User: What surface does this minibinder cover on its target, the ChsH2 C-terminal OB-fold domain-containing protein from Variovorax?

Target: MTSTPDAARSPRALFLAALAEGRLAYQFDHGAGRAVFPPQAVGPGGRPSELEWRTSRGEGTVHACTEVQRRDGAFNIALVDLDEGFRMMATVVDAAPGALRIGLRVAARIEPWNDAHRVVFGALA

Starting binder: NRERLLRQIRRELLLIARALLRKRNSPGARAWWALQVREYMEEWESDDDDIEGVVAVQAEPDR

Here is the predicted structure of the unmutated complex.
Amino acid sequence: MTSTPDAARSPRALFLAALAEGRLAYQFDHGAGRAVFPPQAVGPGGRPSELEWRTSRGEGTVHACTEVQRRDGAFNIALVDLDEGFRMMATVVDAAPGALRIGLRVAARIEPWNDAHRVVFGALA
Amino acid sequence: NRERLLRQIRRELLLIARALLRKRNSPGARAWWALQVREYMEEWESDDDDIEGVVAVQAEPDR
């Protein structure tokens, strides 16, 4: 199993590599004492060495959402607050009609998308 | 009709993005979210299905 590439890779490249391994990566900035997302080279603490890459458990809560109604179904965009203390934008899949709302508990899924991977969220089982 | 719905969708996406962009964000973070908003807009605009409506953004205020 190959190790993480050296520091020459960008934060986005490292994030996408983690997705390909089935992991939702984020960062924790020890100088600022909080989670950081999206991944950065330098966090709010100001020192790159204080950013620690971590893997989220992928569980979170819908903070905001909107839906687009289409003839053969609905599409949505949500902001999800991950339990580790960071927020991201993603679509919620497999929600029953009317289930998508603020406060819905969700779990991350990683799926193939455009020759790479993306994160979506499903209702927490 | 279609143009009106696409404008409404763009407005709703920008409202969603506002919650991400209200806090101080690095230029890299702003670029990340801007790219993601553009990708969602392109996905919605490229779909051949008729768009029938948009549910307004539901959000709790940040505290």

Model: Its two helices cover a largely hydrophobic face of the target's strands and a neighbouring loop, while its tail pairs with a strand edge. All structures and effects on binding here are computed, not measured. Each candidate is compared with the reference, the best design so far.

User: Binder I9 touches target V68, L20 sits against target L79, R87 and M89, and A56 grazes target C65 and T66. Is I9L/L20F/A56F better, worse or a tie?

Model: Worse, by prediction. No reliable bound arrangement emerges. The added rings may crowd the interface, but no single swap can be blamed.

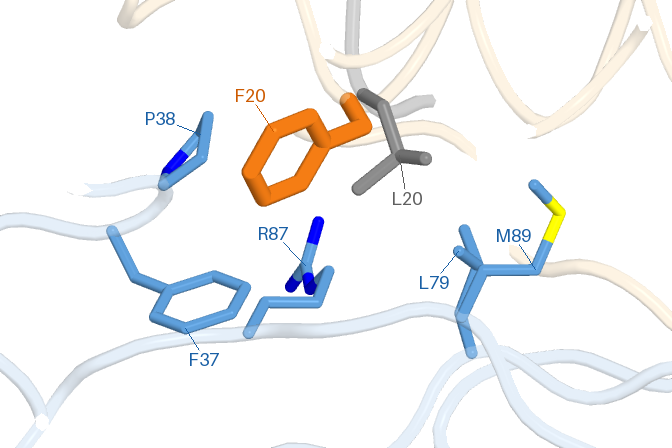
L20F, with the old side chain gray, the new one orange, and target F37, P38, L79, R87 and M89 blue. Throughout, dashed lines are the polar contacts of just the one model drawn; some don't hold up in repeat predictions, and the text doesn't count them.

User: E39, on the binder's second helix, touches target W113. How does E39W/A56N change binding?

Model: It is predicted to erode binding. The binder's placement is too uncertain for contacts to explain why.

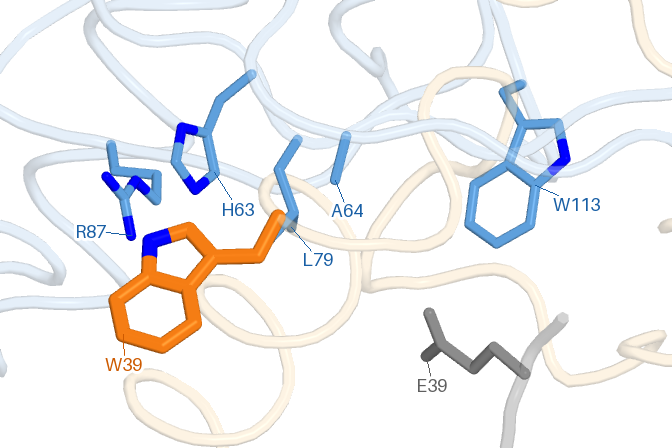
E39W laid onto the reference pose, with target L79, R87 and W113.

User: Binder Q36 hydrogen-bonds to target M89's backbone, while I51 and V57 rest on target V68 and T66. Would Q36K/I51L/V57E hold more firmly?

Model: No, less firmly, as modelled. There is no trustworthy complex to interpret, and the start remains the reference.

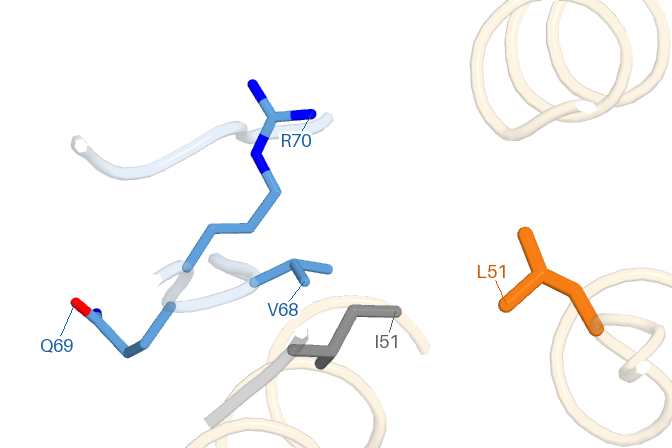
I51L laid onto the reference pose, with target V68, Q69 and R70.

User: In the binder's first helix, I16 lies near L20 and contacts target A64, C65, T66, I77 and L79. What is the verdict on I16F/L20E?

Model: Neutral; predicted binding is about flat, so the reference stays. F16 additionally reaches target M89, while E20 trades hydrophobic packing for a salt bridge with target R87. Gains and losses may cancel.

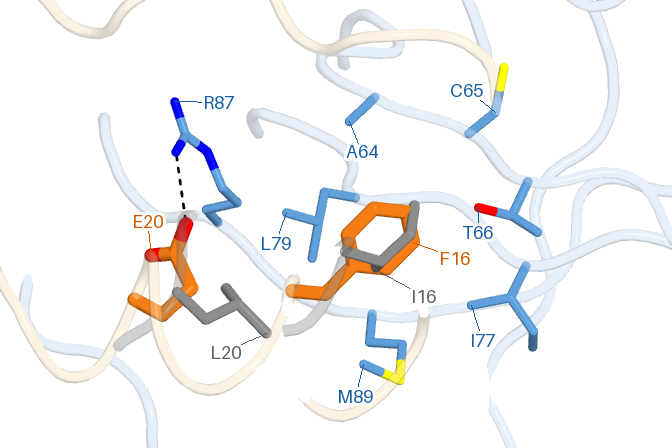
I16F/L20E with target I77, L79, R87 and M89.

User: In the binder's loops, D47 salt-bridges target R70, and E60 touches target I102 and bonds to target H63. Is D47Y/E60A worth keeping?

Model: Yes, predicted binding improves greatly, making this the reference. Y47 lies against target R70 and F75, and A60 adds a backbone-to-backbone hydrogen bond with target H63. Either aromatic packing or better tail pairing could be responsible.

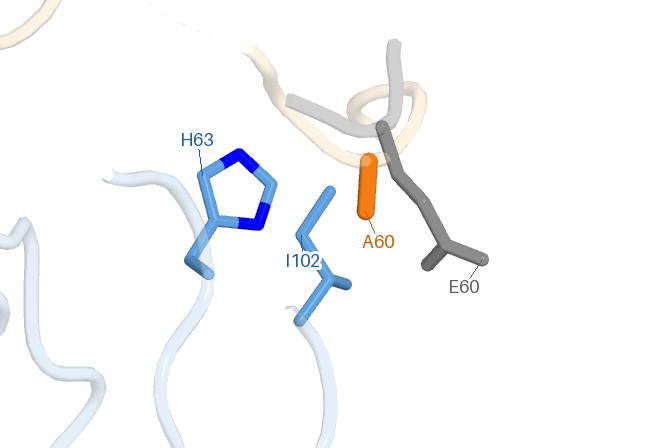
E60A with target H63 and I102.

User: Binder E12, in the first helix, skims target T66, and Y47 has those new contacts. How would you tag E12R/Y47H?

Model: Far worse, in the prediction. Binder R12 still only skims target T66, and H47 keeps target R70 but loses F75. Reduced packing or the charge reversal may contribute.

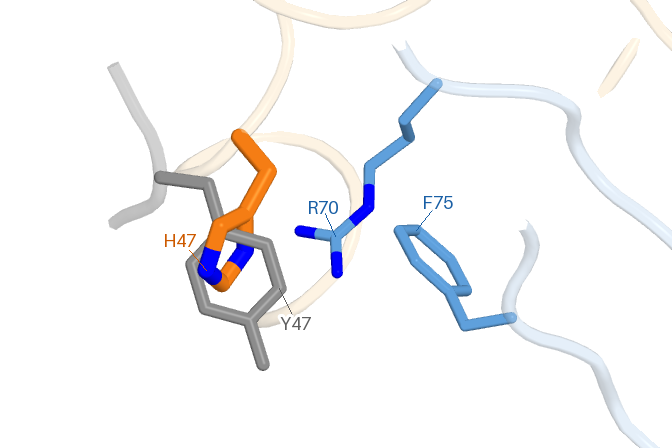
Y47H with target R70 and F75.

User: Binder I16 now contacts target I77, L79 and M89, and loop residue R24 sits near target R34. What does I16L/R24N do?

Model: It boosts computed binding and becomes the reference. L16 keeps target I77 and L79, while N24 hydrogen-bonds to target Q40 and the F37 backbone. Replacing charge repulsion with hydrogen bonds plausibly helps, though neither swap is tested alone.

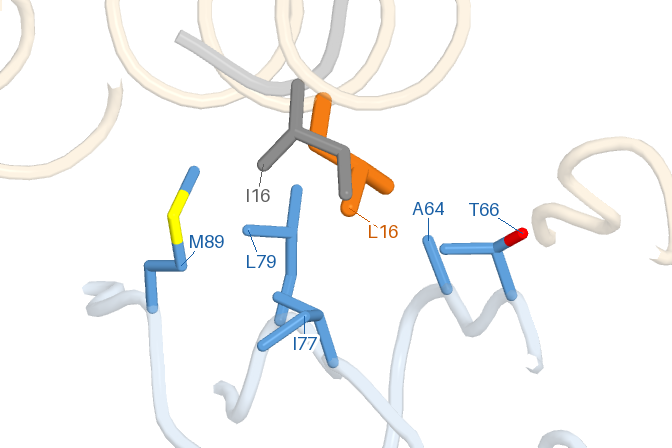
I16L with target I77, L79 and M89.

User: Binder E43, in the second helix, has no stable contact. The binder strand's E52 pairs with target Q69 and touches R70 and R71. Would E43F/E52M grip more firmly?

Model: Yes, the predicted grip is firmer, and both swaps carry forward. M52 keeps the pairing and leans on target Q69 and R70. F43 finds no steady partner, but binder Y40 gains contact with target F75, and W44 with target R70, so any benefit may be indirect.

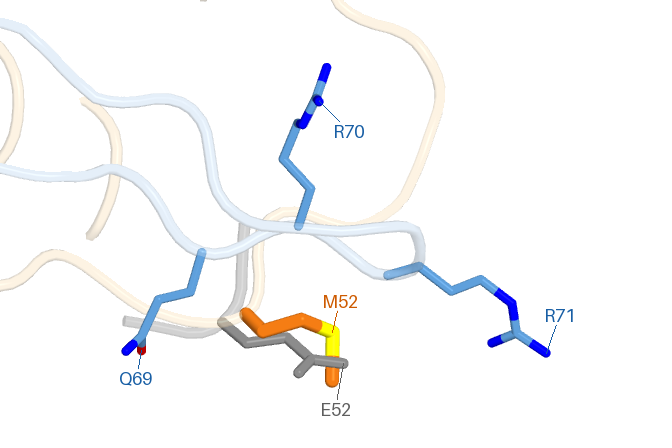
E52M with target Q69, R70 and R71.

User: Binder V37, also helical, now lacks a lasting contact, and loop residue D50 salt-bridges target R71. Your verdict on V37W/D50T?

Model: Unfavourable; modelled binding falls sharply. T50 replaces the bridge with a backbone hydrogen bond, and W37 gains no steady contact. Tryptophan's bulk might disturb the binder's helices, but the contacts do not settle it.

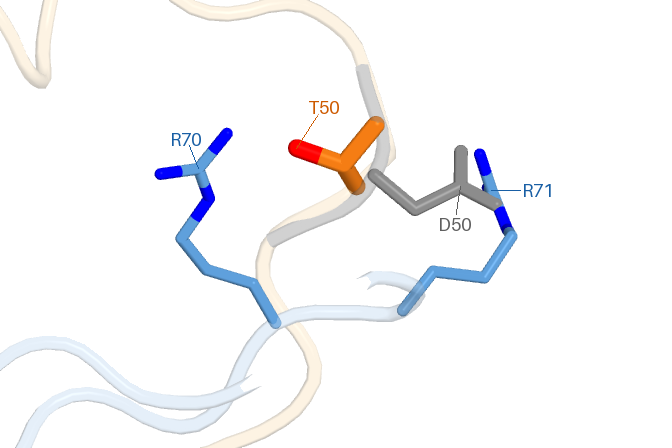
D50T with target R70 and R71.

User: Binder A29, in the second helix, rests on target P38, I51 grazes target V68 and Q69, and V57 meets target T66. Is A29G/I51A/V57I worth adopting?

Model: No, expected binding declines steeply. All three new residues make only glancing contact. Packing against target P38 and T66 loosens, and glycine may also destabilize the helix.

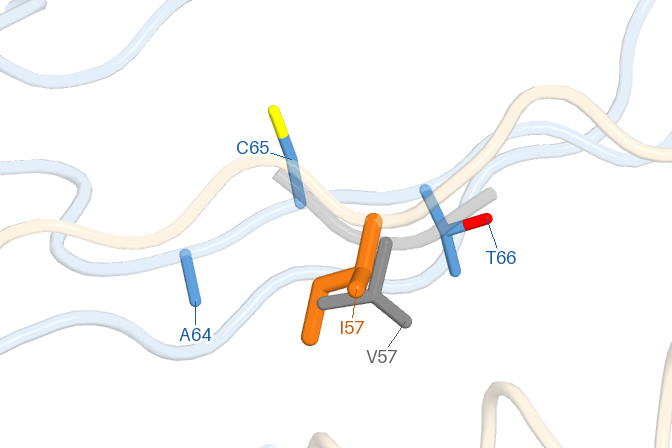
V57I with target A64, C65 and T66.

User: Binder E12 now leans on target T66, D50 bridges to target R71, and M52 contacts target Q69 and R70. Is E12N/D50P/M52E better, worse or level?

Model: Better, as computed, and it becomes the reference. N12 hydrogen-bonds to target T66. P50 gives up the salt bridge to target R71, but E52 takes it over, perhaps leaving proline free to stiffen the loop.

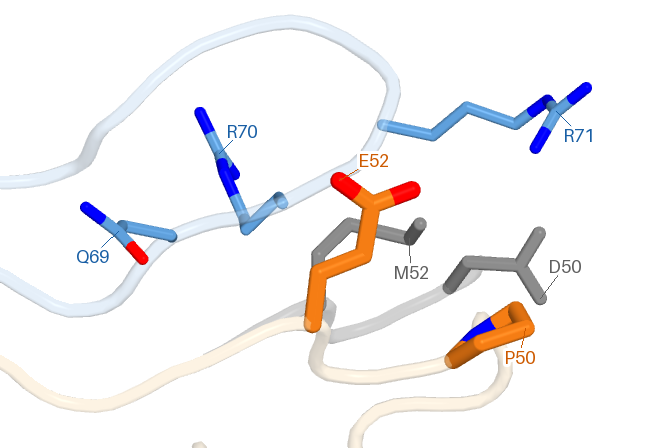
M52E/D50P with target Q69, R70 and R71.

User: Binder F43 has no consistent partner, and Y47 lies on target R70. How does F43E/Y47D affect binding?

Model: It weakens predicted binding. E43 touches target W113 and D47 salt-bridges target R70, while binder W44 loses that arginine and V57 loses target T66. The new contacts apparently fail to compensate.

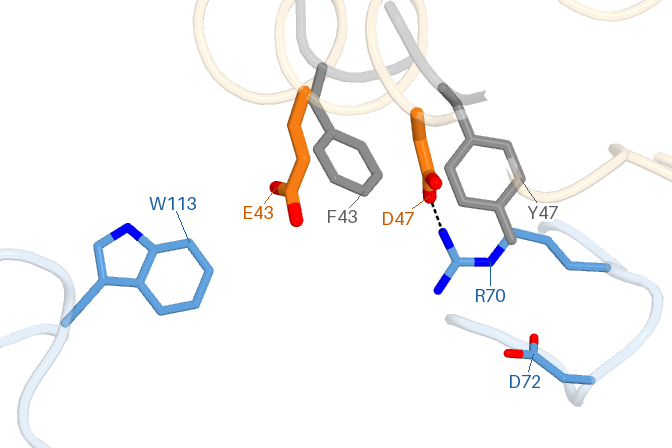
F43E/Y47D with target R70, D72 and W113.

User: Binder W44, in the second helix, contacts target V68, R70 and F75. Would W44I/Y47D hold on more tightly?

Model: No, about as tightly as before in the model, so the reference stands. I44 retains target F75 and bonds through its backbone to target R70, which D47 salt-bridges. This suggests neither ring is indispensable here.

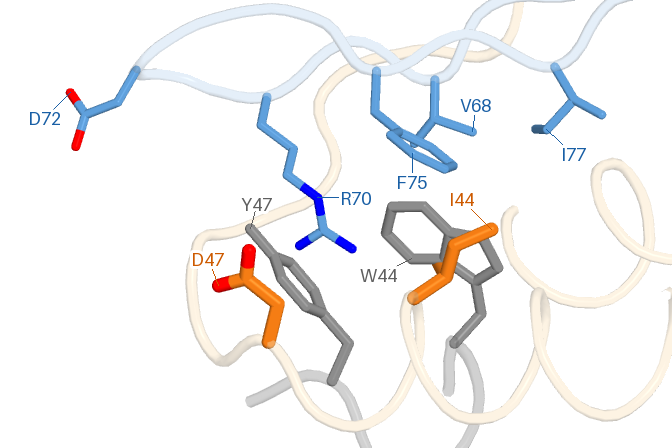
W44I/Y47D with target V68, R70 and F75.

User: Binder G28, early in that helix, brushes target P38. What verdict does G28E/W44I get?

Model: Neutral; computed binding hardly moves, and the reference is unchanged. E28 reaches target Q40, and I44 again meets target R70 and F75. Binder F43 also settles against target F75, possibly offsetting the smaller side chain.

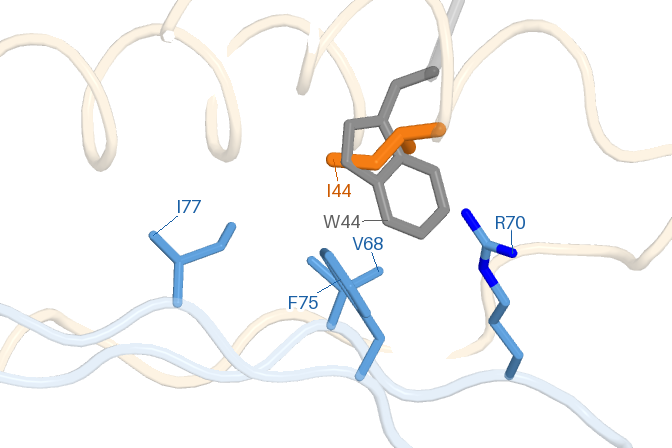
W44I with target V68, R70, F75 and I77.

User: Neither G28 nor F43 in the binder makes much contact. Would G28E/F43E be worth keeping?

Model: No, predicted binding declines, although E28 touches target Q40 and E43 salt-bridges target R118. Since G28E is tolerated alongside W44I, F43E is the likelier cause.

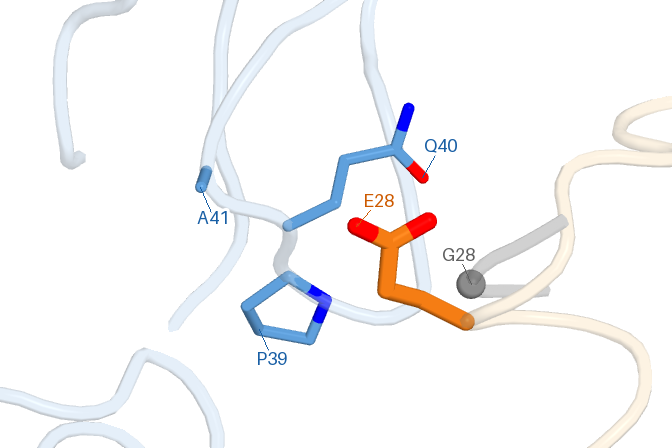
G28E with target P39, Q40 and A41.

User: Binder W33, in the second helix, nestles among target F37, P38, M88 and M89. Which tag fits W33Q/F43E?

Model: Worse, as predicted. Q33 merely grazes target M89, while E43 meets target W113 and R118. Losing the broad aromatic contact probably hurts, but F43E clouds the attribution.

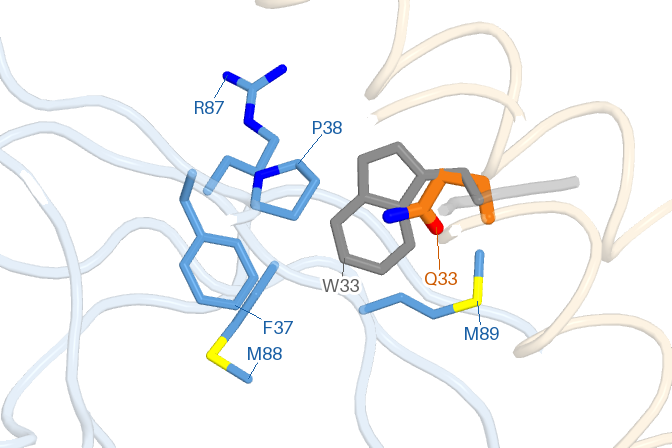
W33Q with target F37, P38, M88 and M89.

User: Which design ranks highest overall?

Model: The one carrying E12N/I16L/R24N/E43F/D47Y/D50P/E60A. It is predicted to bind far better than the start, with a confidently modelled interface.

Its sequence: NRERLLRQIRRNLLLLARALLRKNNSPGARAWWALQVREYMEFWESYDDPIEGVVAVQAAPDR

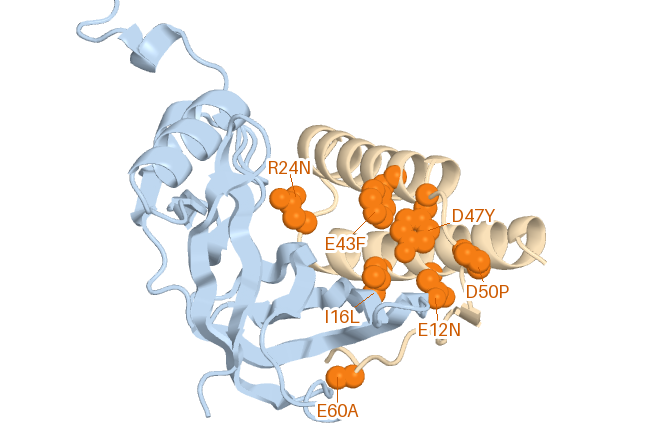
The whole final complex, with the target pale blue, the binder pale orange and side chains that differ from the start as orange spheres.

User: What does this target want from a binder?

Model: The predictions favour a hydrophobic centre, with binder L16, L20, W33 and Y40 covering the patch around target I77, L79 and M89, and binder A29 and W32 against target P38. The tail supplies backbone hydrogen bonds from binder positions 52, 53, 55, 58 and 60 to the target strand running from H63 to Q69.

Around the rim, the favoured binder has neutral hydrogen-bonding side chains at 12 and 24, and an acid within reach of target R71. Phenylalanine appears preferable to glutamate at binder position 43 despite little direct contact, since every candidate restoring the acid ranks lower. Binder positions 44 and 47 accept either the aromatic pair or isoleucine with aspartate.

The predictions argue against arginine at binder positions 12 and 24, large rings at 20, 37 and 39, and trimming the side chains at 29 and 33. Each of those cautions is an inference from swaps made in combination.